# Mutating a minibinder against CfbC

The target is component CfbC of the Ni-sirohydrochlorin a,c-diamide reductive cyclase complex from Methanosarcina barkeri.

Target sequence: MKNQKIIAIYGKGGIGKSSTASNVAAACAEAGKKVMIIGCDPKSDSSITLLRGRRIPTILDLLREGVDIKKEDVVFEGYAGVKCVEAGGPEPGIGCAGRGIIVAIQKLKSISGNLLKEQDLIIYDVPGDIVCGGFVAPVRKGFVNEAYVLTSGEYMPLYAANNICKGLSKIGMPLSGVICNSRNVSREEEIVSKFSEEIGSQLMAFIPKRQVVQDCEREGYSVMEKAPESDIAEIYRKLGKAILENEKRVTADSLSDERLRELTK

Starting binder sequence: NDFFEGYNEEVERRFDELFDVFEELLERMEKAGSKKPHLFARLQLLAFEELERREANGEEVIKEDFEAKRRELEDFYRRAMQ

Predicted structure:
Amino acid sequence: MKNQKIIAIYGKGGIGKSSTASNVAAACAEAGKKVMIIGCDPKSDSSITLLRGRRIPTILDLLREGVDIKKEDVVFEGYAGVKCVEAGGPEPGIGCAGRGIIVAIQKLKSISGNLLKEQDLIIYDVPGDIVCGGFVAPVRKGFVNEAYVLTSGEYMPLYAANNICKGLSKIGMPLSGVICNSRNVSREEEIVSKFSEEIGSQLMAFIPKRQVVQDCEREGYSVMEKAPESDIAEIYRKLGKAILENEKRVTADSLSDERLRELTK
Amino acid sequence: NDFFEGYNEEVERRFDELFDVFEELLERMEKAGSKKPHLFARLQLLAFEELERREANGEEVIKEDFEAKRRELEDFYRRAMQ
């Protein structure tokens, strides 16, 4: 039985979303899975640490330029064989609309044959602060099937994660889990675990803060490639396996602002 | 602030319908061996971005605006397929 996972990763800006996405992609690929990461953020930085610091063209930029795009122009092979694509994002001043992203993904599918269908895992690294209404169509068309939300135990990241949950429910995107990137907050795992349970979901991982991740990324590397024996690399391996095996999908609830404040005191 | 500030279900439906029409035309161009599907795809993206830009600027985007973009790309399609 072939079970393709097509996930989106959301989270407040600065929470470590692209780092988590790229390290999970690398971990799953090292385990023998076919993995693709698709960056859907205007920063176009989802794949940099898988490509040893290389930036690649975005599909949206090439479309705007009128380029007759070939697969080789936009699909790159990164660490452990991860297929790396940057869709890009809207032009400045257009807001958070994700409707151009559909055009980019449609183009990718048209030029890549069965490449997307051959993947065991596809990770969309989406604009993470706000669930844009423009993602209604990708969900409806089955381009993305489920979401994970990154947060920490701090009030503002949890407030953002809660708003993301409200948005996911409205666009019909199931929530599969919450991932905690630690900010070294007192009782942080307990706080995020309670948040996860109260919205009807589950805590998928608690990722401790490790300087080695930042150090590797400064040099253009994932921790999976540069520090494979680190404790944090093993945590990403466990998370990758958990995501691949996870069958829980829920319509997320959300918490009142009063409850969020109570959780974080 | 609402996560869906400015969200309008009818507007989203109109974008979705426009996308479906353009996807079908693009597929027909590619099947026919046209040399211009990349120019059509560019026009598709620019049409969406113009409508989104109007929304971001506080303009009301109405049914007739979508129909105008649809006609523009249908005209391109017809000329490209002659």
């Amino acid at each position: 039985m072939k079970n393709q996972k097509i996930i989106a990763i959301y989270g407040k800006g600065g929470i470590g979303k692209s780092s988590t996405a790229s390290n999970v992609a690398a971990a799953c690929a090292e385990a023998g899975k076919k993995v693709m990461i698709i960056g859907c953020d205007p920063k176009s930085d989802s794949s940099i640490t898988l490509l040893r610091g290389r930036r690649i063209p975005t599909i949206l930029d090439l479309l705007r330029e009128g380029v007759d795009i070939k697969k080789e122009d936009v699909v790159f092979e990164g660490y452990a064989g991860v297929k790396c694509v940057e869709a890009g994002g809207p032009e400045p001043g257009i807001g958070c609309a994700g409707r151009g992203i559909i055009v980019a993904i449609q183009k990718l599918k048209s030029i890549s044959g069965n490449l997307l269908k051959e993947q065991d895992l596809i990770i969309y690294d989406v604009p993470g602060d706000i669930v844009c209404g423009g993602f209604v169509a990708p969900v409806r068309k089955g381009f993305v099937n489920e979401a994970y939300v990154l947060t920490s135990g701090e009030y503002m990241p949890l407030y953002a994660a809660n708003n993301i949950c409200k948005g996911l429910s409205k666009i019909g995107m199931p929530l599969s889990g919450v991932i905690c990137n630690s900010r070294n907050v007192s009782r942080e795992e307990e706080i995020v675990s309670k948040f996860s349970e109260e919205i009807g979901s589950q805590l998928m991982a608690f990722i401790p803060k490790r300087q080695v991740v930042q150090d590797c990324e400064r040099e253009g590397y994932s921790v999976m490639e540069k520090a494979p024996e680190s404790d944090i690399a093993e945590i990403y391996r466990k998370l990758g396996k958990a995501i691949l095996e996870n069958e829980k999908r829920v319509t997320a609830d959300s918490l009142s602002d009063e409850r969020l404040r109570e959780l974080t005191k | 602030n609402d996560f869906f500030e400015g969200y309008n279900e009818e507007v989203e439906r109109r974008f979705d319908e426009l996308f479906d029409v353009f996807e079908e035309l693009l597929e027909r161009m590619e099947k026919a061996g046209s040399k211009k599907p990349h120019l059509f795809a560019r026009l598709q993206l620019l049409a969406f971005e113009e409508l989104e830009r109007r929304e971001a600027n506080g303009e009301e985007v109405i049914k007739e605006d979508f129909e105008a973009k649809r006609r523009e790309l249908e005209d391109f399609y017809r000329r490209a397929m002659q």

All structures and binding outcomes here are computed predictions, and none comes from an experiment.

## Mutant 1

The variant with Asp16 to Glu, Glu52 to Lys and Glu55 to Tyr is predicted to bind far worse than the starting design. On the binder's second helix, Glu52 and Glu55 both form salt bridges with target Arg99. Lys52 keeps only the packing against target Ile94, and Tyr55 makes no lasting contact. Since Glu16 preserves the bridge to target Arg140, the loss of negative charge around Arg99 is the likelier cause.

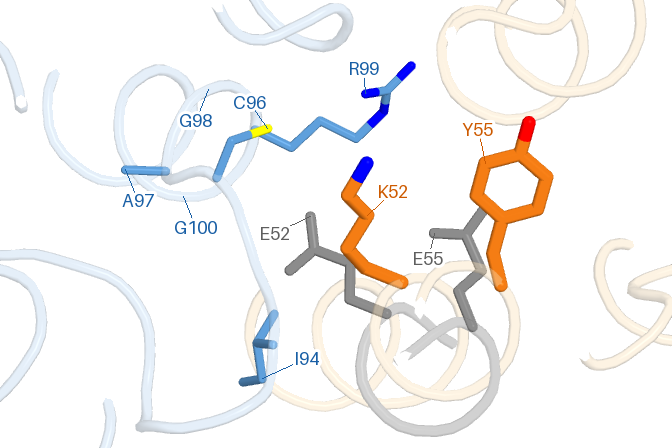
Glu52 to Lys and Glu55 to Tyr near target Ile94 and Arg99, with old side chains in gray, new ones in orange and target residues in blue. Only one of the repeated predictions is pictured each time, with dashes for its possible hydrogen bonds; only those that persist from model to model count as bonds in the text.

## Mutant 2

The prediction for Gln44 to Arg, Glu49 to Arg and Glu55 to Arg places this mutant far below the starting design. Originally, Gln44 rests against target Val103, while Glu49 and Glu55 pair with target Arg64 and Arg99. The mutant cannot be placed reliably on the target, so its contacts are unknown. Repulsion is a reasonable guess, because arginines replace acids that faced arginines.

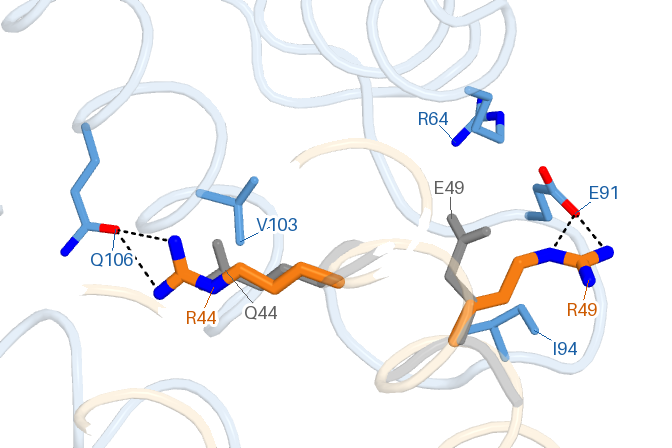
Glu49 to Arg and Gln44 to Arg, with target Arg64, Glu91 and Val103.

## Mutant 3

For Phe3 to Leu and Phe4 to Leu, the takeaway is that predicted binding holds about steady. In the binder's opening loop, Phe3 lies against target Ile130, Val131 and Gly167, and Phe4 against Gly167, Lys170 and Ile171. Neither smaller leucine keeps a stable contact, which suggests that this aromatic packing contributes little. The starting design remains the best design so far.

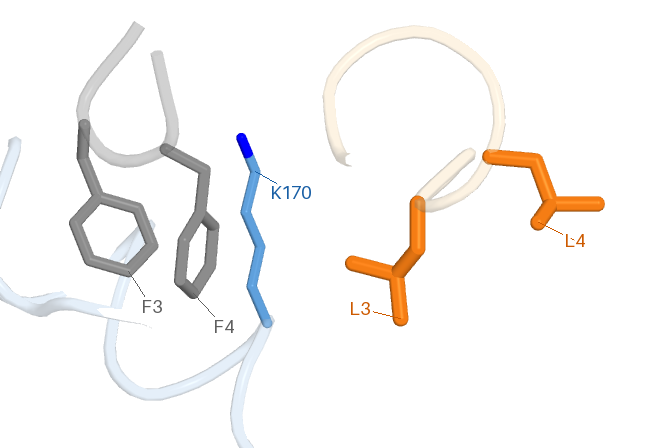
Phe3 to Leu and Phe4 to Leu near target Lys170, with the old binder overlaid on the new pose.

## Mutant 4

With Phe4 to Pro, Asp16 to Ala and Glu52 to His, the binder is expected to bind much as before. Pro4 only grazes target Lys170, and Ala16 gives up the salt bridge to target Arg140. His52 loses the bridge to target Arg99 but hydrogen bonds to that residue and to the backbone of Ile94, while packing against both. A polar partner for Arg99 may therefore stand in for a charged one. The mutations are not kept.

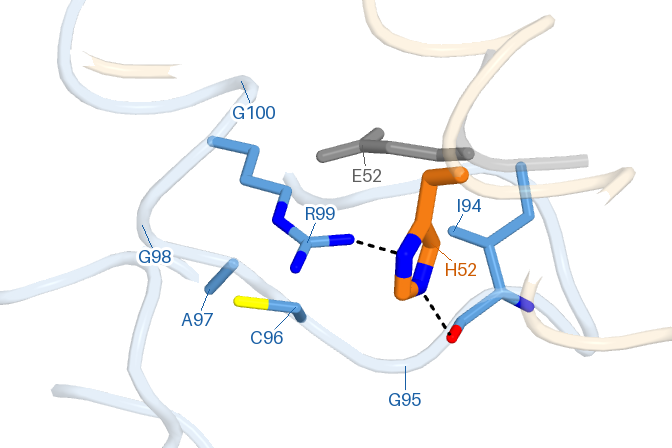
Glu52 to His beside the target stretch from Ile94 to Gly100.

## Mutant 5

Introduced together, His38 to Met, Leu39 to Glu and Glu55 to Gly lower the predicted affinity. Met38 keeps the histidine's contacts with target Val67 and Asp68 and adds Leu63 and Ile69, while position 39 loses a faint touch on target Gly66. Gly55 removes a salt bridge to target Arg99, and glycine also tends to destabilize helices. These costs may outweigh the extra packing, and the mutant is set aside.

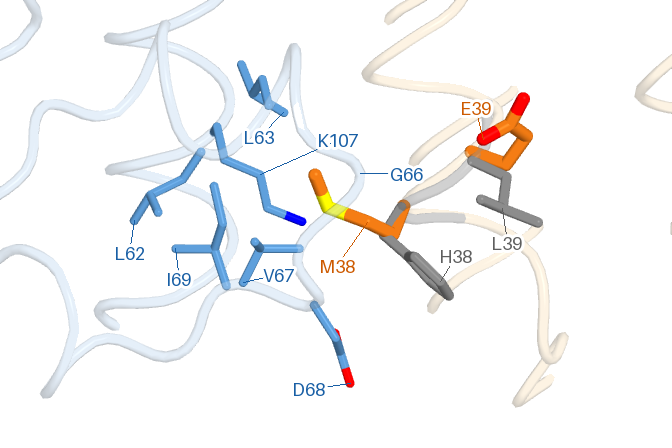
His38 to Met and Leu39 to Glu, with target Leu63, Gly66, Val67, Asp68 and Ile69.

## Mutant 6

The variant with Glu12 to Lys and Arg53 to Tyr is predicted to bind far worse than the starting design. Glu12, on the binder's first helix, is another salt bridge partner of target Arg99, whereas Lys12 merely packs against target Val136. Position 53 hardly reaches target Ile94 with either side chain, so the charge reversal near Arg99 is the stronger suspect.

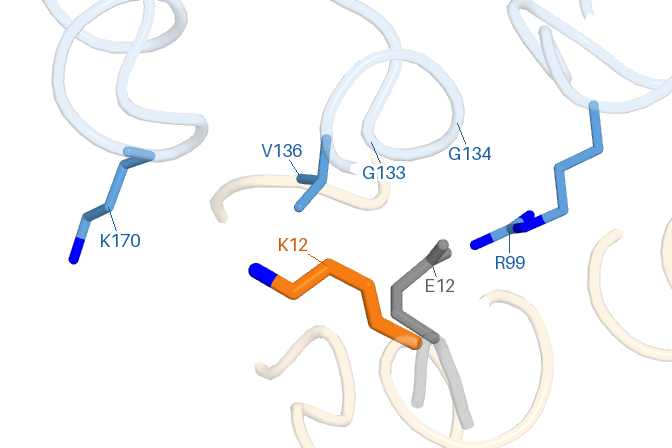
Glu12 to Lys, with target Arg99, Gly133 and Val136.

## Mutant 7

Modelling Phe4 to Leu, Leu26 to Phe and Glu52 to Arg puts the mutant far below the starting design. Leu4 retains only the contact with target Lys170, and Phe26 meets target Ser110 where leucine brushed Gln106. Arg52 still lies on target Ile94 but brings a positive charge close to Arg99. Binder Asp16 gains a bridge to that arginine, apparently too little to offset the repulsion.

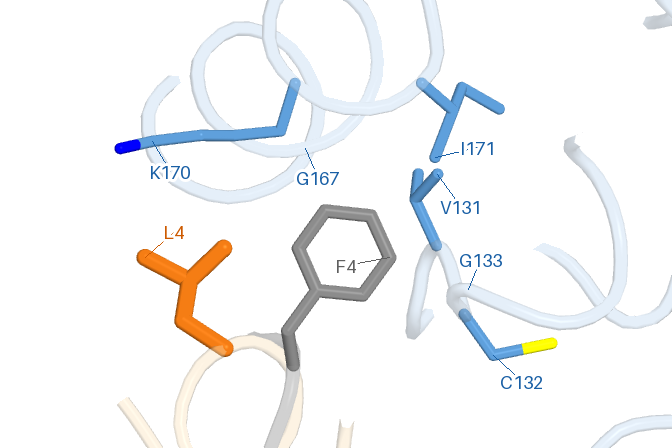
Phe4 to Leu, with target Gly167, Lys170 and Ile171.

## Mutant 8

For Asp2 to Glu, Phe3 to Leu and Glu52 to Arg, predicted binding deteriorates sharply. Glu2 loses the salt bridge to target Lys170, and Leu3 trades the phenylalanine's contacts for target Asn163. Arg52 again sits close to target Arg99, and binder Glu55 loses its bridge there too. Two large drops sharing Arg52 point toward that mutation, although neither isolates it. The starting design still leads.

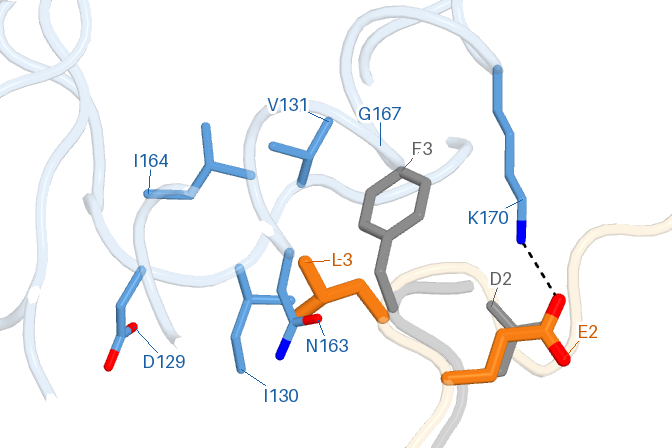
Phe3 to Leu and Asp2 to Glu, with target Ile130, Val131, Asn163 and Lys170.

## Mutant 9

With Ala41 to Asp and Arg42 to Gln, the binder is predicted to bind more readily. On the second helix, Ala41 scarcely reaches target Leu63 and Val103, whereas Asp41 forms a salt bridge with target Lys107. Gln42 packs less widely than arginine but keeps the contact with target Gly66 and the hydrogen bond to the backbone of Arg64.

The gain could come from the new bridge, from removing a positive charge beside Arg64, or from both. This becomes the best design so far, and both mutations carry forward.

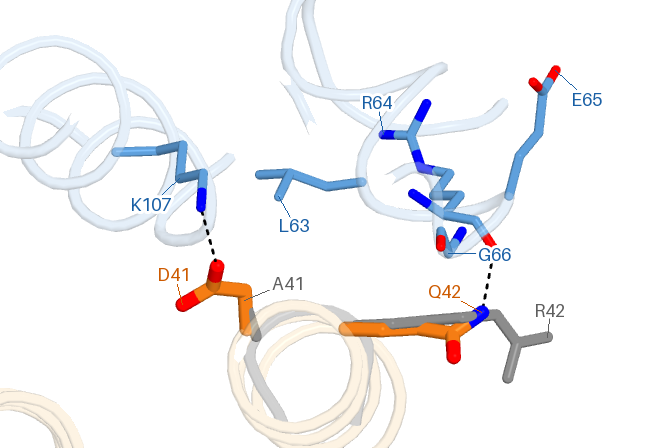
Arg42 to Gln and Ala41 to Asp, with target Arg64, Gly66 and Lys107.

## Mutant 10

Added to that design, Phe4 to Leu, Arg54 to Met and Asn57 to Arg severely compromise the computed affinity. Leu4 stays on target Lys170 but leaves Gly167. Binder positions 54 and 57 have no stable target contact before or after. As Leu4 is tolerated in mutant 3, the contacts do not explain this drop. The mutations are discarded.

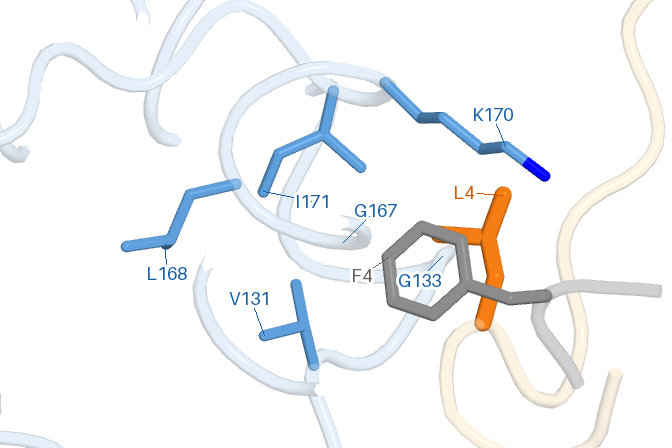
Phe4 to Leu, with target Val131, Gly167 and Lys170.

## Mutant 11

The variant with Glu9 to Pro, Asp41 to Ser and Gln44 to Met is predicted to bind better than mutant 9. Ser41 gives up the bridge to target Lys107 and only skims the surface. Met44 touches target Val103 more lightly than glutamine does, and position 9, in the first helix, stays out of steady contact.

Elsewhere, binder Tyr7 gains a hydrogen bond to the backbone of target Lys170, and binder Gln42 now packs against target Arg64. Proline restricts the backbone and might help position the nearby loop, but no mutation is tested alone. All three carry forward into the new best design so far.

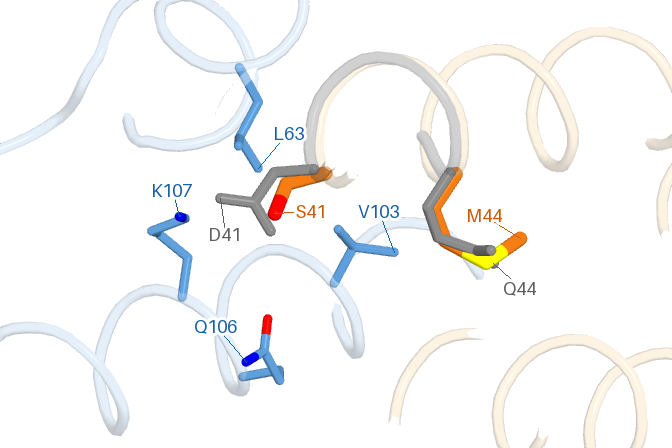
Asp41 to Ser and Gln44 to Met, with target Leu63, Val103, Gln106 and Lys107.

## Mutant 12

The prediction for Ser41 to Leu, Glu49 to Val and Glu52 to Leu falls far below the best design so far. No trustworthy model of the complex emerges, so only the old contacts offer clues. Glu49 pairs with target Arg64, and Glu52 holds target Arg99 by both its charge and its backbone. Hydrocarbon side chains can make none of these polar interactions, which plausibly explains the loss, although added bulk at position 41 may contribute.

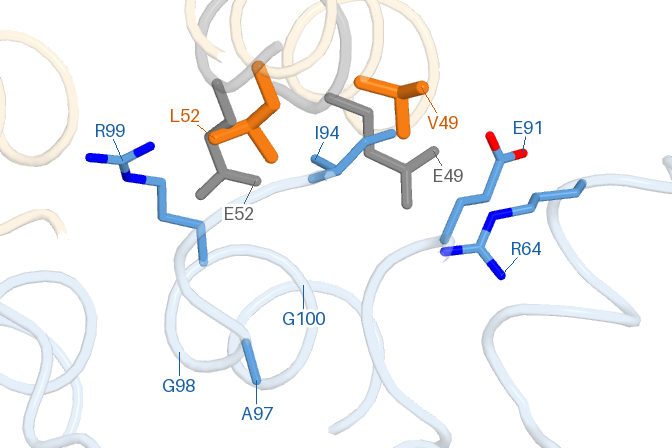
Glu52 to Leu and Glu49 to Val, with target Arg64, Ile94 and Arg99.

## Mutant 13

For Phe15 to Asp, Met44 to Trp and Glu52 to Met, predicted binding deteriorates relative to mutant 11. Asp15 adds a salt bridge to target Arg99 where phenylalanine only packs, and Trp44 spreads over target Arg99, Gly100 and Val103. Met52, however, keeps only target Ile94. The binder shifts, and its Tyr7 lets go of target Lys170. An acid supplied from another position does not seem to replace Glu52 in this combination.

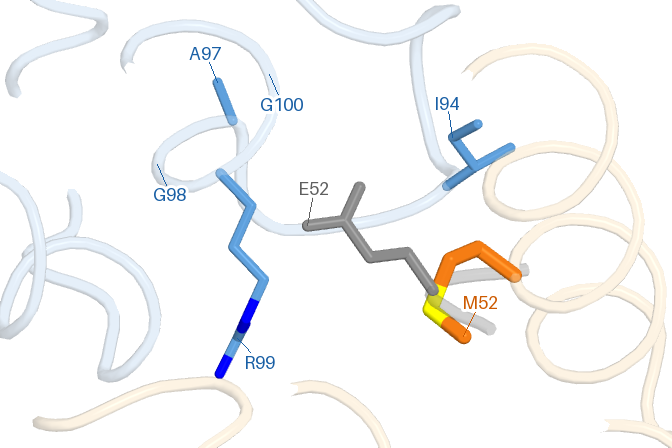
Glu52 to Met, with target Ile94, Ala97 and Arg99.

## Mutant 14

With Ser41 to Glu, Gln42 to Arg and Leu46 to Asn, the binder is expected to bind less readily than the best design so far. Glu41 restores a bridge to target Lys107, and position 46 remains without steady contact. Arg42 packs against target Arg64 and Gly66 but loses the backbone hydrogen bond, while binder Tyr7 again leaves target Lys170. Together with mutants 9 and 11, this hints that Gln42 matters more than an acid at position 41.

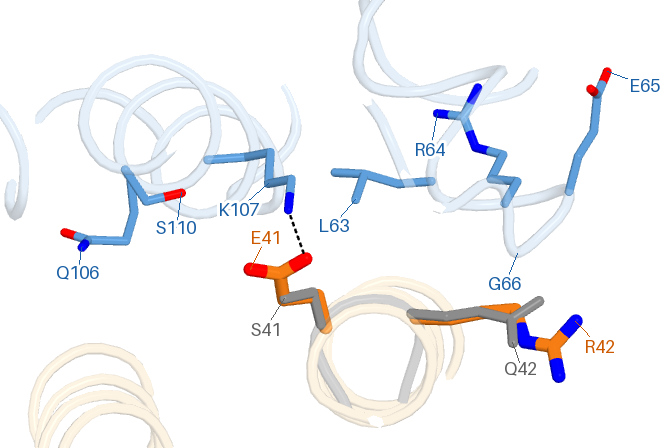
Gln42 to Arg and Ser41 to Glu, with target Arg64, Gly66 and Lys107.

## What the predictions favor

The best design overall is mutant 11, predicted to bind far better than the start and with a confidently modelled interface. It carries Glu9 to Pro, Ala41 to Ser, Arg42 to Gln and Gln44 to Met.

Final binder sequence: NDFFEGYNPEVERRFDELFDVFEELLERMEKAGSKKPHLFSQLMLLAFEELERREANGEEVIKEDFEAKRRELEDFYRRAMQ

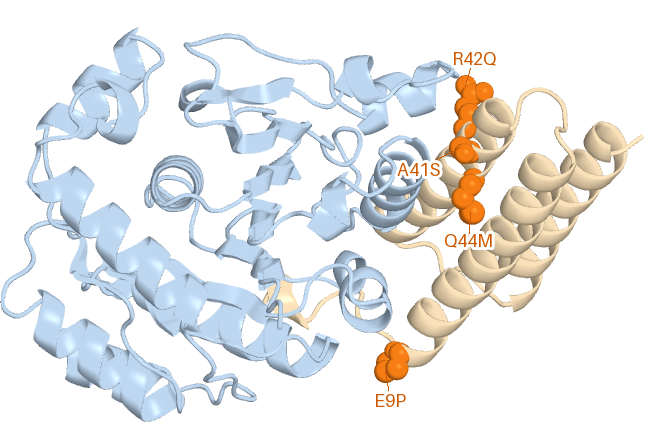
The final complex, with the target in pale blue, the binder in pale orange and side chains that differ from the start as orange spheres.

The predictions favor an acidic binder face against the target's basic residues. Target Arg99 appears central, held by binder Glu12, Glu52 and Glu55. At position 52, only the hydrogen-bonding histidine appears in a mutant that keeps pace with glutamate. Binder Glu49 pairs with target Arg64, and binder Asp20 and Glu23 with target Lys141. The bridge from binder Asp16 to target Arg140 seems more dispensable.

Among these charges, binder Phe15, Phe19, Leu45 and Phe48 supply nonpolar packing around target Leu63, Arg99 and Val103. The favored design also has a small serine at position 41, with neutral Gln42 and Tyr7 hydrogen bonding to the target's backbone. The rings at binder positions 3 and 4 appear less important.

The changes to avoid are positive charges at binder positions 12, 49, 52 and 55, and nonpolar replacements for the acids of the second helix. Because every mutant combines mutations, these preferences remain inferences.